Scientist: The target is a DUF2963 domain-containing protein from Phytoplasma, possibly just one domain of it.

Its sequence: MKTIIEKFINNGRKKFIGEYDKETETAIKQIHYQPDGTSIKCVYEYDKNNKKPFKKTYYRSDEKILKSVYEYDKATGKLVKYTYYQFDGKTINFVTEYNKNTGNKVKKTHYQSDGKTIRKITEY

The starting binder, an 89-residue minibinder: QKSKNYLIILLILKDVLKNSSKSDKEKFREIFKLYKKDKDIDAKIINELIEKLEKAYGMKFMRDESGEVLIPIEKMKALKDIAKKKGLI

Folding the sequences together gives this model.
């Protein structure tokens, strides 16, 4: 069973609104706001086992336009994938992949304006 | 924009602390002064005072990993009802 939680920054503006599991009191999902307390900055999705975000989604100033997505390994908690979108919020600009154990960059793939054709690959 | 729910919490807290120690009243006055001036408030102090609110009404709020208070919406509804009955809003 879930509940809705509001968290405030210390001057009374909203920091986030969260969905929590009532029994375990652990986060499921959080909508984080910009300092104004009204504009959405990002959305965190949590792993129930390690209680850490496994996905963070950031939006451009218009909260419907996707900017970037961070994905984390549920076992190690380390960043494994970063996707950066073009200004349309639909077309991939580049993807960076990371080693789940070391956290080091492995590969960065840049796409052409179509978001499908590879323009450049950098390996680390 | 400041949250109406946060203001309601502060008003209830003021009411809870009216018969409390001089120290607690002074802490609240400082917090409310900073709040009105749109200044940051010490999270440890506000969390400590909210514990007194919890005791006064037999409520239990959630805490995050840093110990900061998280208020479920159903508890917030109860706090709104309390504020209305006491004429605070």
């Amino acid at each position: 069973m879930k509940t809705i939680i509001e968290k405030f920054i210390n001057n009374g503006r909203k920091k986030f609104i969260g969905e929590y599991d009532k029994e375990t009191e652990t986060a499921i999902k959080q909508i984080h706001y910009q300092p104004d307390g009204t504009s959405i900055k990002c959305v965190y999705e949590y792993d129930k086992n390690n209680k850490k975000p496994f996905k963070k989604t950031y939006y451009r100033s218009d909260e419907k336009i996707l900017k970037s997505v961070y994905e984390y390994d549920k076992a190690t908690g380390k960043l494994v994938k970063y996707t950066y979108y073009q200004f349309d919020g639909k077309t991939i600009n580049f993807v960076t992949e990371y080693n789940k154990n070391t956290g080091n960059k492995v590969k960065k793939t840049h796409y052409q304006s179509d978001g499908k054709t590879i323009r450049k690959i950098t390996e680390y | 924009q400041k949250s109406k729910n946060y203001l309601i919490i502060l008003l209830i807290l003021k009411d809870v602390l009216k018969n409390s120690s001089k120290s607690d009243k002074e802490k609240f006055r400082e917090i409310f002064k900073l709040y009105k001036k749109d200044k940051d408030i010490d999270a440890k102090i506000i969390n400590e005072l909210i514990e007194k609110l919890e005791k006064a009404y037999g409520m239990k709020f959630m805490r995050d990993e840093s110990g900061e208070v998280l208020i479920p919406i159903e508890k917030m509804k109860a706090l709104k009802d309390i504020a209305k009955k006491k004429g605070l809003i």

Where is the site?

Colleague: It covers target strand residues T3 to F8, K15, F16, Y20, D21 and E25, plus loop residues I9 to R13, K22, P35, D36 and T38. All structures and binding effects here are computed, not measured. Each variant alters the baseline, the best binder so far.

Scientist: Binder I73, in helix 4, rests against target I4 and shares a backbone hydrogen bond with it. Tell me if I to R at position 73 compromises binding.

Colleague: No, predicted binding is about the same, so the baseline stays. Arginine keeps both contacts, and binder P72 now meets target I5. Arginine's long carbon stem can probably stand in for isoleucine.

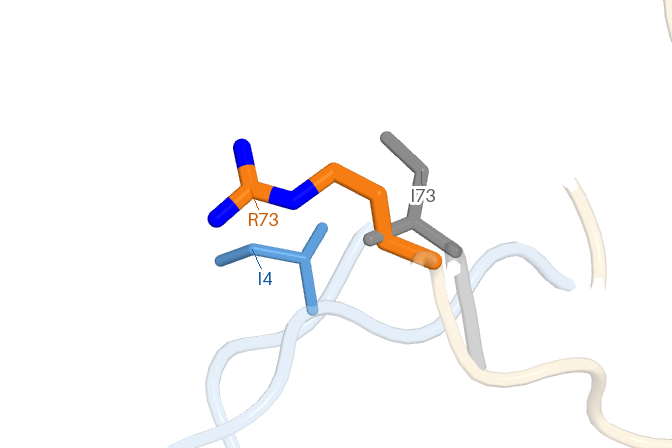
I to R at position 73 beside target I4, with the old side chain gray, the new orange and the target blue. The close-ups each come from a single predicted structure, whose polar contacts are dashed; the text counts only contacts that most of the models share.

Scientist: Rate S to R at position 3 with L to E at position 70. S3 contacts target F8 and G12; L70, in strand 2, lies against target I5, K7, F16 and Y20.

Colleague: Very harmful, most likely: the binder has no reliable modelled placement. A charge against that largely hydrophobic patch could be costly, but either swap may be responsible.

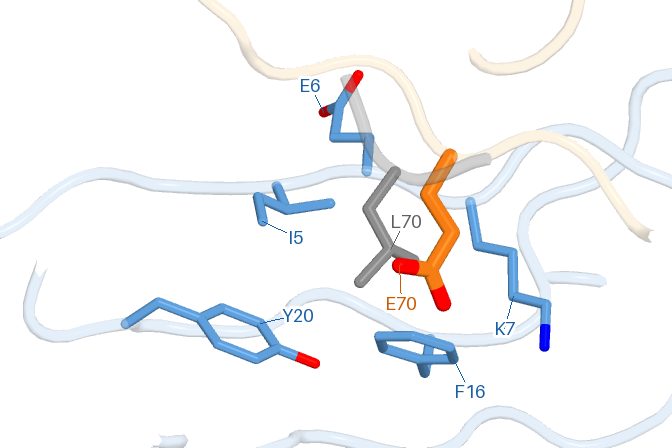
L to E at position 70, with target I5, E6, K7, F16 and Y20.

Scientist: Good or bad for binding: I to K at position 9 with K to R at position 39? I9, in helix 1, has no steady target contact; loop residue K39 grazes target N10 and N11.

Colleague: Very bad, as predicted, with the binding geometry uncertain. Such sparse starting contacts don't explain it.

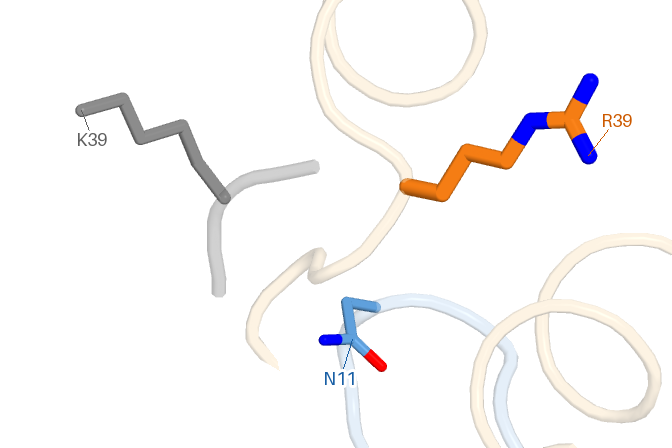
K to R at position 39, overlaid on the baseline pose near target N11.

Scientist: At those same residues, tell me if I to W at position 9 with K to I at position 39 compromises binding.

Colleague: Yes, predicted binding is weaker, with no dependable pose. I9 might support the binder's own fold, but neither swap is isolated.

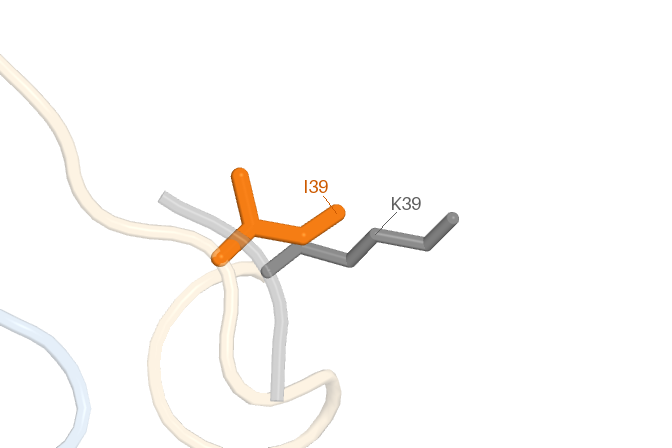
K to I at position 39, with no target residue close enough to draw.

Scientist: Rate L to S at position 70 alone, replacing the leucine against target I5, K7, F16 and Y20.

Colleague: Very harmful, most likely, and the pose is unresolved. Serine is small and polar, so it presumably cannot cover that patch as leucine does.

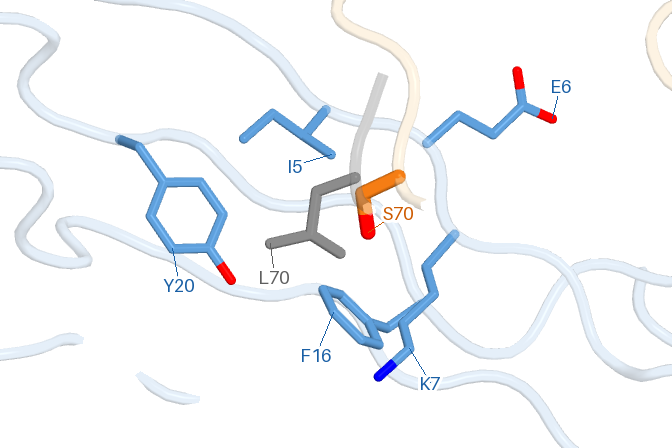
L to S at position 70, with target I5, E6, K7, F16 and Y20.

Scientist: Good or bad: D to R at position 38 with E to S at position 68? They form salt bridges with target R13 and K7, respectively.

Colleague: Very bad for predicted binding, with no trustworthy placement. Both charge pairs are removed, and the new arginine may repel target R13, though the effects can't be separated.

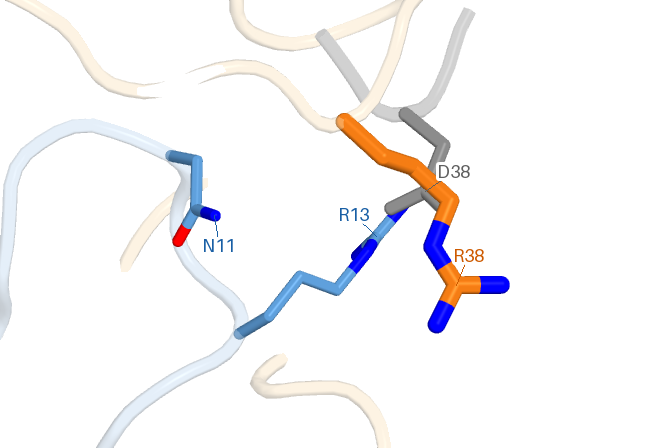
D to R at position 38, with target N11 and R13.

Scientist: K2 touches target G12, and N5 hydrogen-bonds to target E6. Tell me if K to I at position 2 with N to D at position 5 compromises binding.

Colleague: Yes, modelled binding falls and the pose becomes doubtful. Aspartate loses asparagine's hydrogen-bond donor and may repel target E6, but the isoleucine could also contribute.

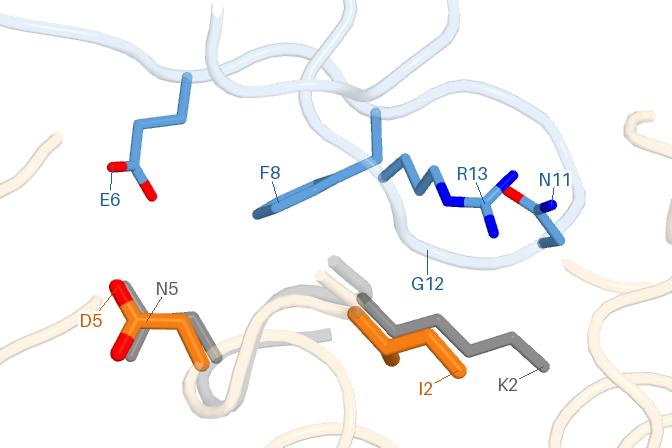
K to I at position 2 and N to D at position 5, with target E6, F8, N11, G12 and R13.

Scientist: Rate S to V at position 3 alone. This loop serine sits against target F8, its backbone bonded to target G12.

Colleague: Harmful, most likely, with no firm placement. A larger side chain may crowd this close backbone approach.

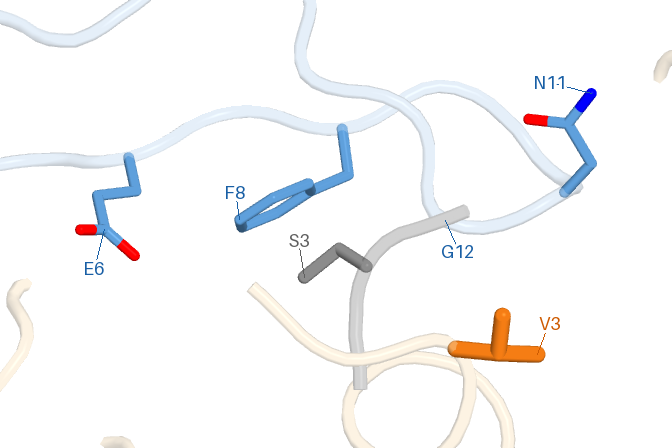
S to V at position 3, with target E6, F8, N11 and G12.

Scientist: Good or bad: D to N at position 40, a loop residue just brushing target N10 and N11?

Colleague: Good, by prediction, and it becomes the baseline. N40 only skims target N10, while binder V69 gains a backbone hydrogen bond to target K7. Losing the charge may help the binder settle, but local contacts don't explain the gain.

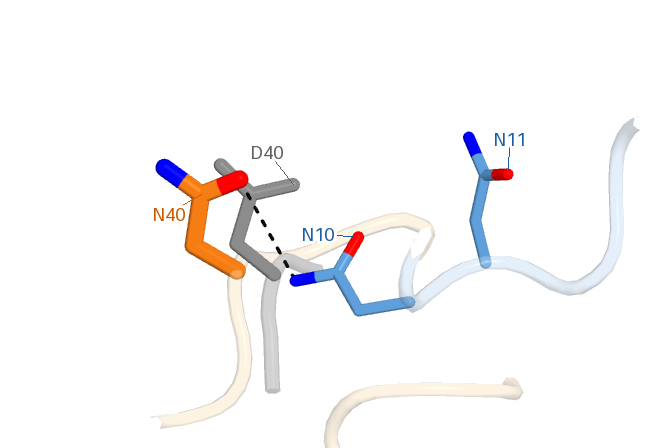
D to N at position 40, with target N10 and N11.

Scientist: K39 now grazes only target N10. Tell me if K to E at position 39 compromises binding.

Colleague: Yes, predicted binding drops. Glutamate brushes target N11 instead, too small a change in contact to account for it.

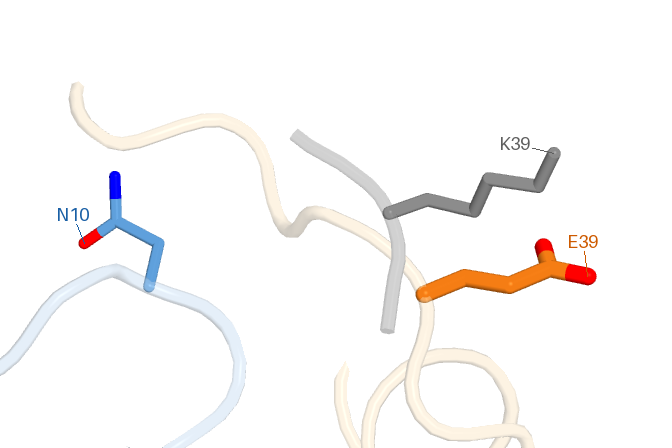
K to E at position 39, with target N10.

Scientist: Rate K to H at position 39 with I to F at position 71. K39 skims target N10, and loop residue I71 lightly touches target I4, I5 and E6.

Colleague: Very harmful, most likely, leaving the pose unsettled. Phenylalanine might disturb the segment beside the target strand, but position 39 is sensitive too.

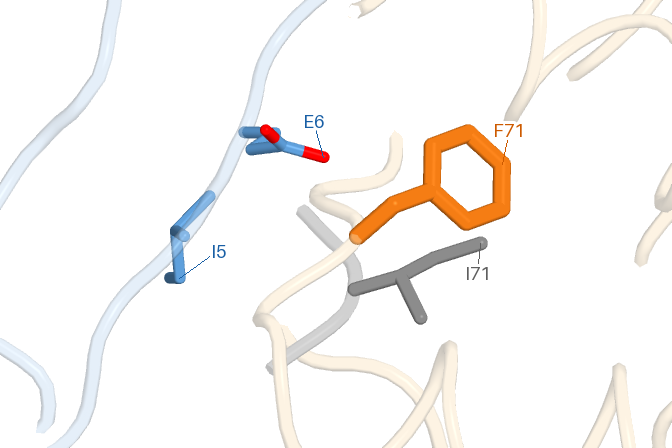
I to F at position 71, overlaid on the baseline pose near target I5 and E6.

Scientist: Good or bad: N to G at position 40 with P to I at position 72? N40 grazes target N10, and P72 now rests on target T3.

Colleague: Very bad, as modelled, with no convincing placement. Adding glycine and removing proline could each loosen a binder loop.

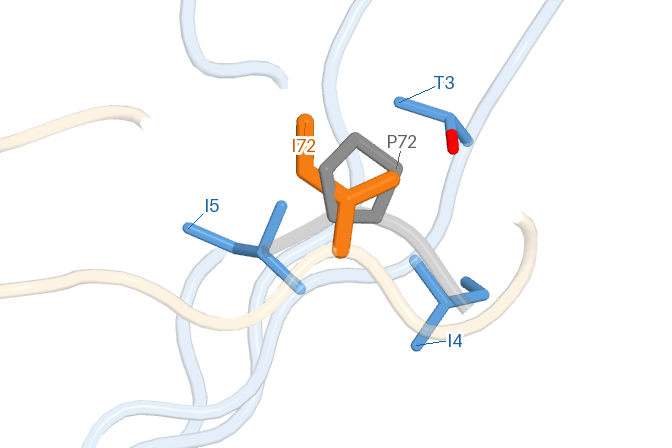
P to I at position 72, with target T3, I4 and I5.

Scientist: Y6, in helix 1, covers target F8, N10 and G12; L70 meets target I5, K7 and Y20. Tell me if Y to H at position 6 with L to F at position 70 compromises binding.

Colleague: Yes, severely in the prediction, and the pose is unreliable. Histidine offers less surface and phenylalanine may fit poorly; either could be the cause.

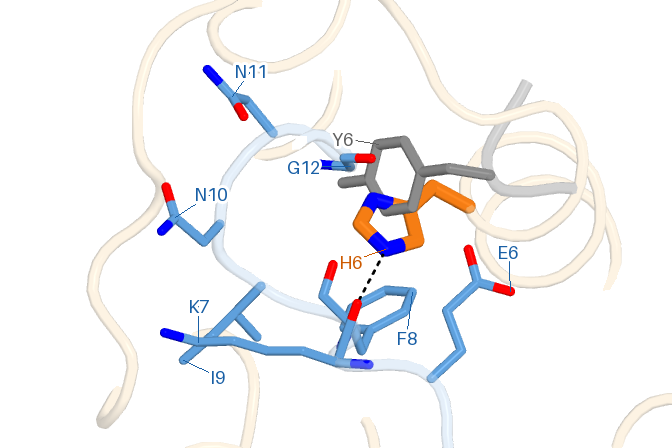
Y to H at position 6, with target E6 through G12.

Scientist: Rate M to F at position 62 with V to A at position 69. M62, in strand 1, contacts target I5, Y20 and E25; V69's backbone bonds to target K7.

Colleague: Beneficial, most likely, and both join the baseline. F62 keeps those contacts and adds target T3, A69 retains the bond, and binder Q1 loses its backbone bond to target D36. The ring may cover the patch better, though alanine could share the credit.

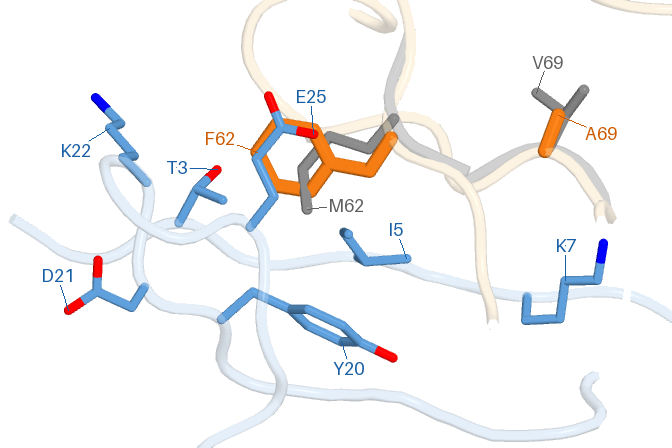
M to F at position 62 and V to A at position 69, with target T3, I5, K7, Y20, D21, K22 and E25.

Scientist: Good or bad: S to E at position 23 with A to S at position 43? S23, in helix 2, has no steady target contact; loop residue A43 grazes target N10.

Colleague: Good, by prediction, so both carry forward. E23 still has no steady contact, while S43 gains a backbone hydrogen bond to target N10. Binder L34 and Y35 also engage N10, and binder D42 meets target I9. Binder Y6 loses a bond to N10's backbone, and binder I41 lets go of N10. That rearrangement may explain the gain, but neither swap is isolated.

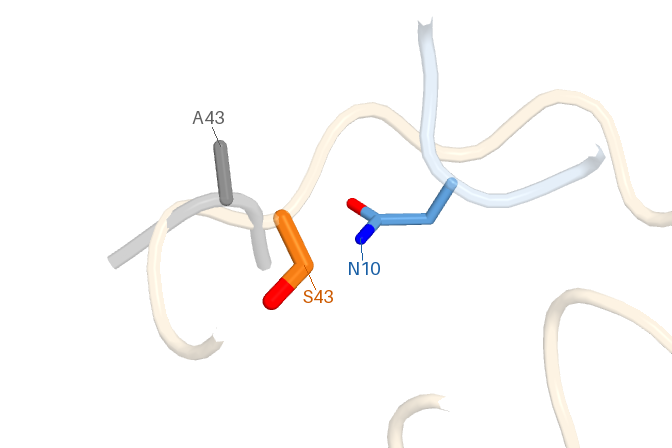
A to S at position 43, with target N10.

Scientist: In helix 2, I31 skims target N10 and L34 presses against it. Tell me if I to S at position 31 with L to I at position 34 compromises binding.

Colleague: Yes, predicted binding falls sharply, with no clear pose. Either swap might disrupt how the helix supports that target loop.

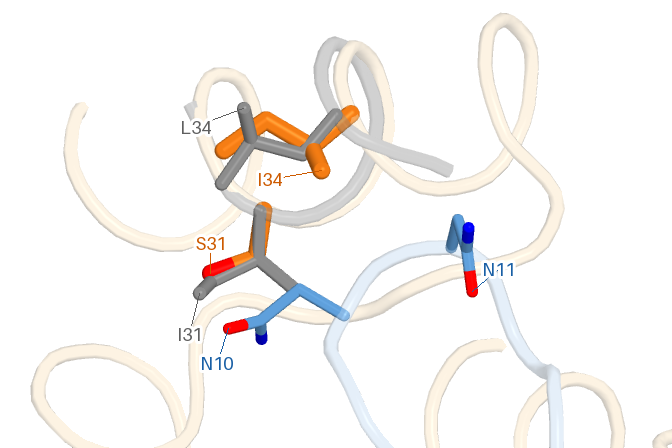
I to S at position 31 and L to I at position 34, overlaid on the baseline pose near target N10 and N11.

Scientist: Rate N to S at position 40 with P to M at position 72. N40 now brushes target I9, N11 and P35; P72 rests on target T3.

Colleague: Very harmful, most likely, with placement uncertain. Proline's rigidity may matter, but both variants replacing it also change N40.

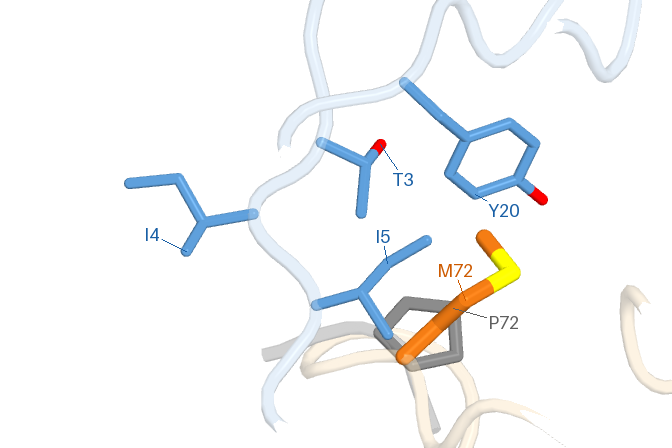
P to M at position 72, with target T3, I4, I5 and Y20.

Scientist: Good or bad: F to R at position 62, replacing the ring against target T3, I5, Y20 and E25?

Colleague: Very bad for predicted binding, and no credible pose emerges. Although target E25 is nearby, hydrophobic cover for I5 and Y20 seems to matter more than a possible salt bridge.

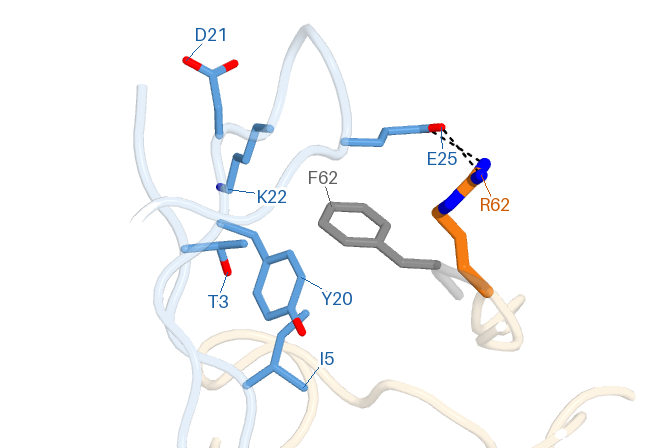
F to R at position 62, with target T3, I5, Y20, D21, K22 and E25.

Scientist: Which design is best overall?

Colleague: The one carrying E23, N40, S43, F62 and A69. Its modelled interface is confident, and its predicted binding is far better than the start's.

Its sequence: QKSKNYLIILLILKDVLKNSSKEDKEKFREIFKLYKKDKNIDSKIINELIEKLEKAYGMKFFRDESGEALIPIEKMKALKDIAKKKGLI

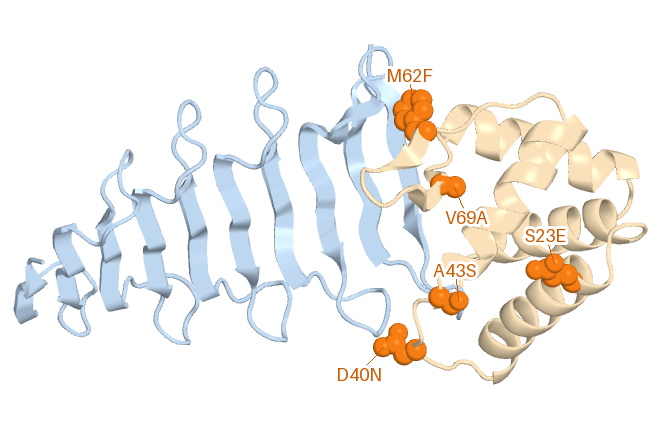
The final complex, target pale blue and binder pale orange, with side chains changed from the start as orange spheres.

Scientist: What does this target want from a binder?

Colleague: The predictions favor hydrophobic cover over target I5 and Y20, from binder F62 and L70. Backbone bonds from binder A69 and I73 hold target K7 and I4, with arginine tolerated at 73. Around target F8 to G12, they favor a small serine at binder position 3, within a network including aromatic Y6 and Y35, L34 and S43, plus neutral asparagine at 40.

The favored design also pairs binder D38, D42, E68 and E74 with target R13, K15, K7 and K22, respectively, and binder N5 with target E6, though none is varied alone. The predictions argue against arginine at binder position 62, serine at 70, valine at 3 and glutamate at 39 and, less certainly, against replacing P72 or removing the acids at 38 and 68.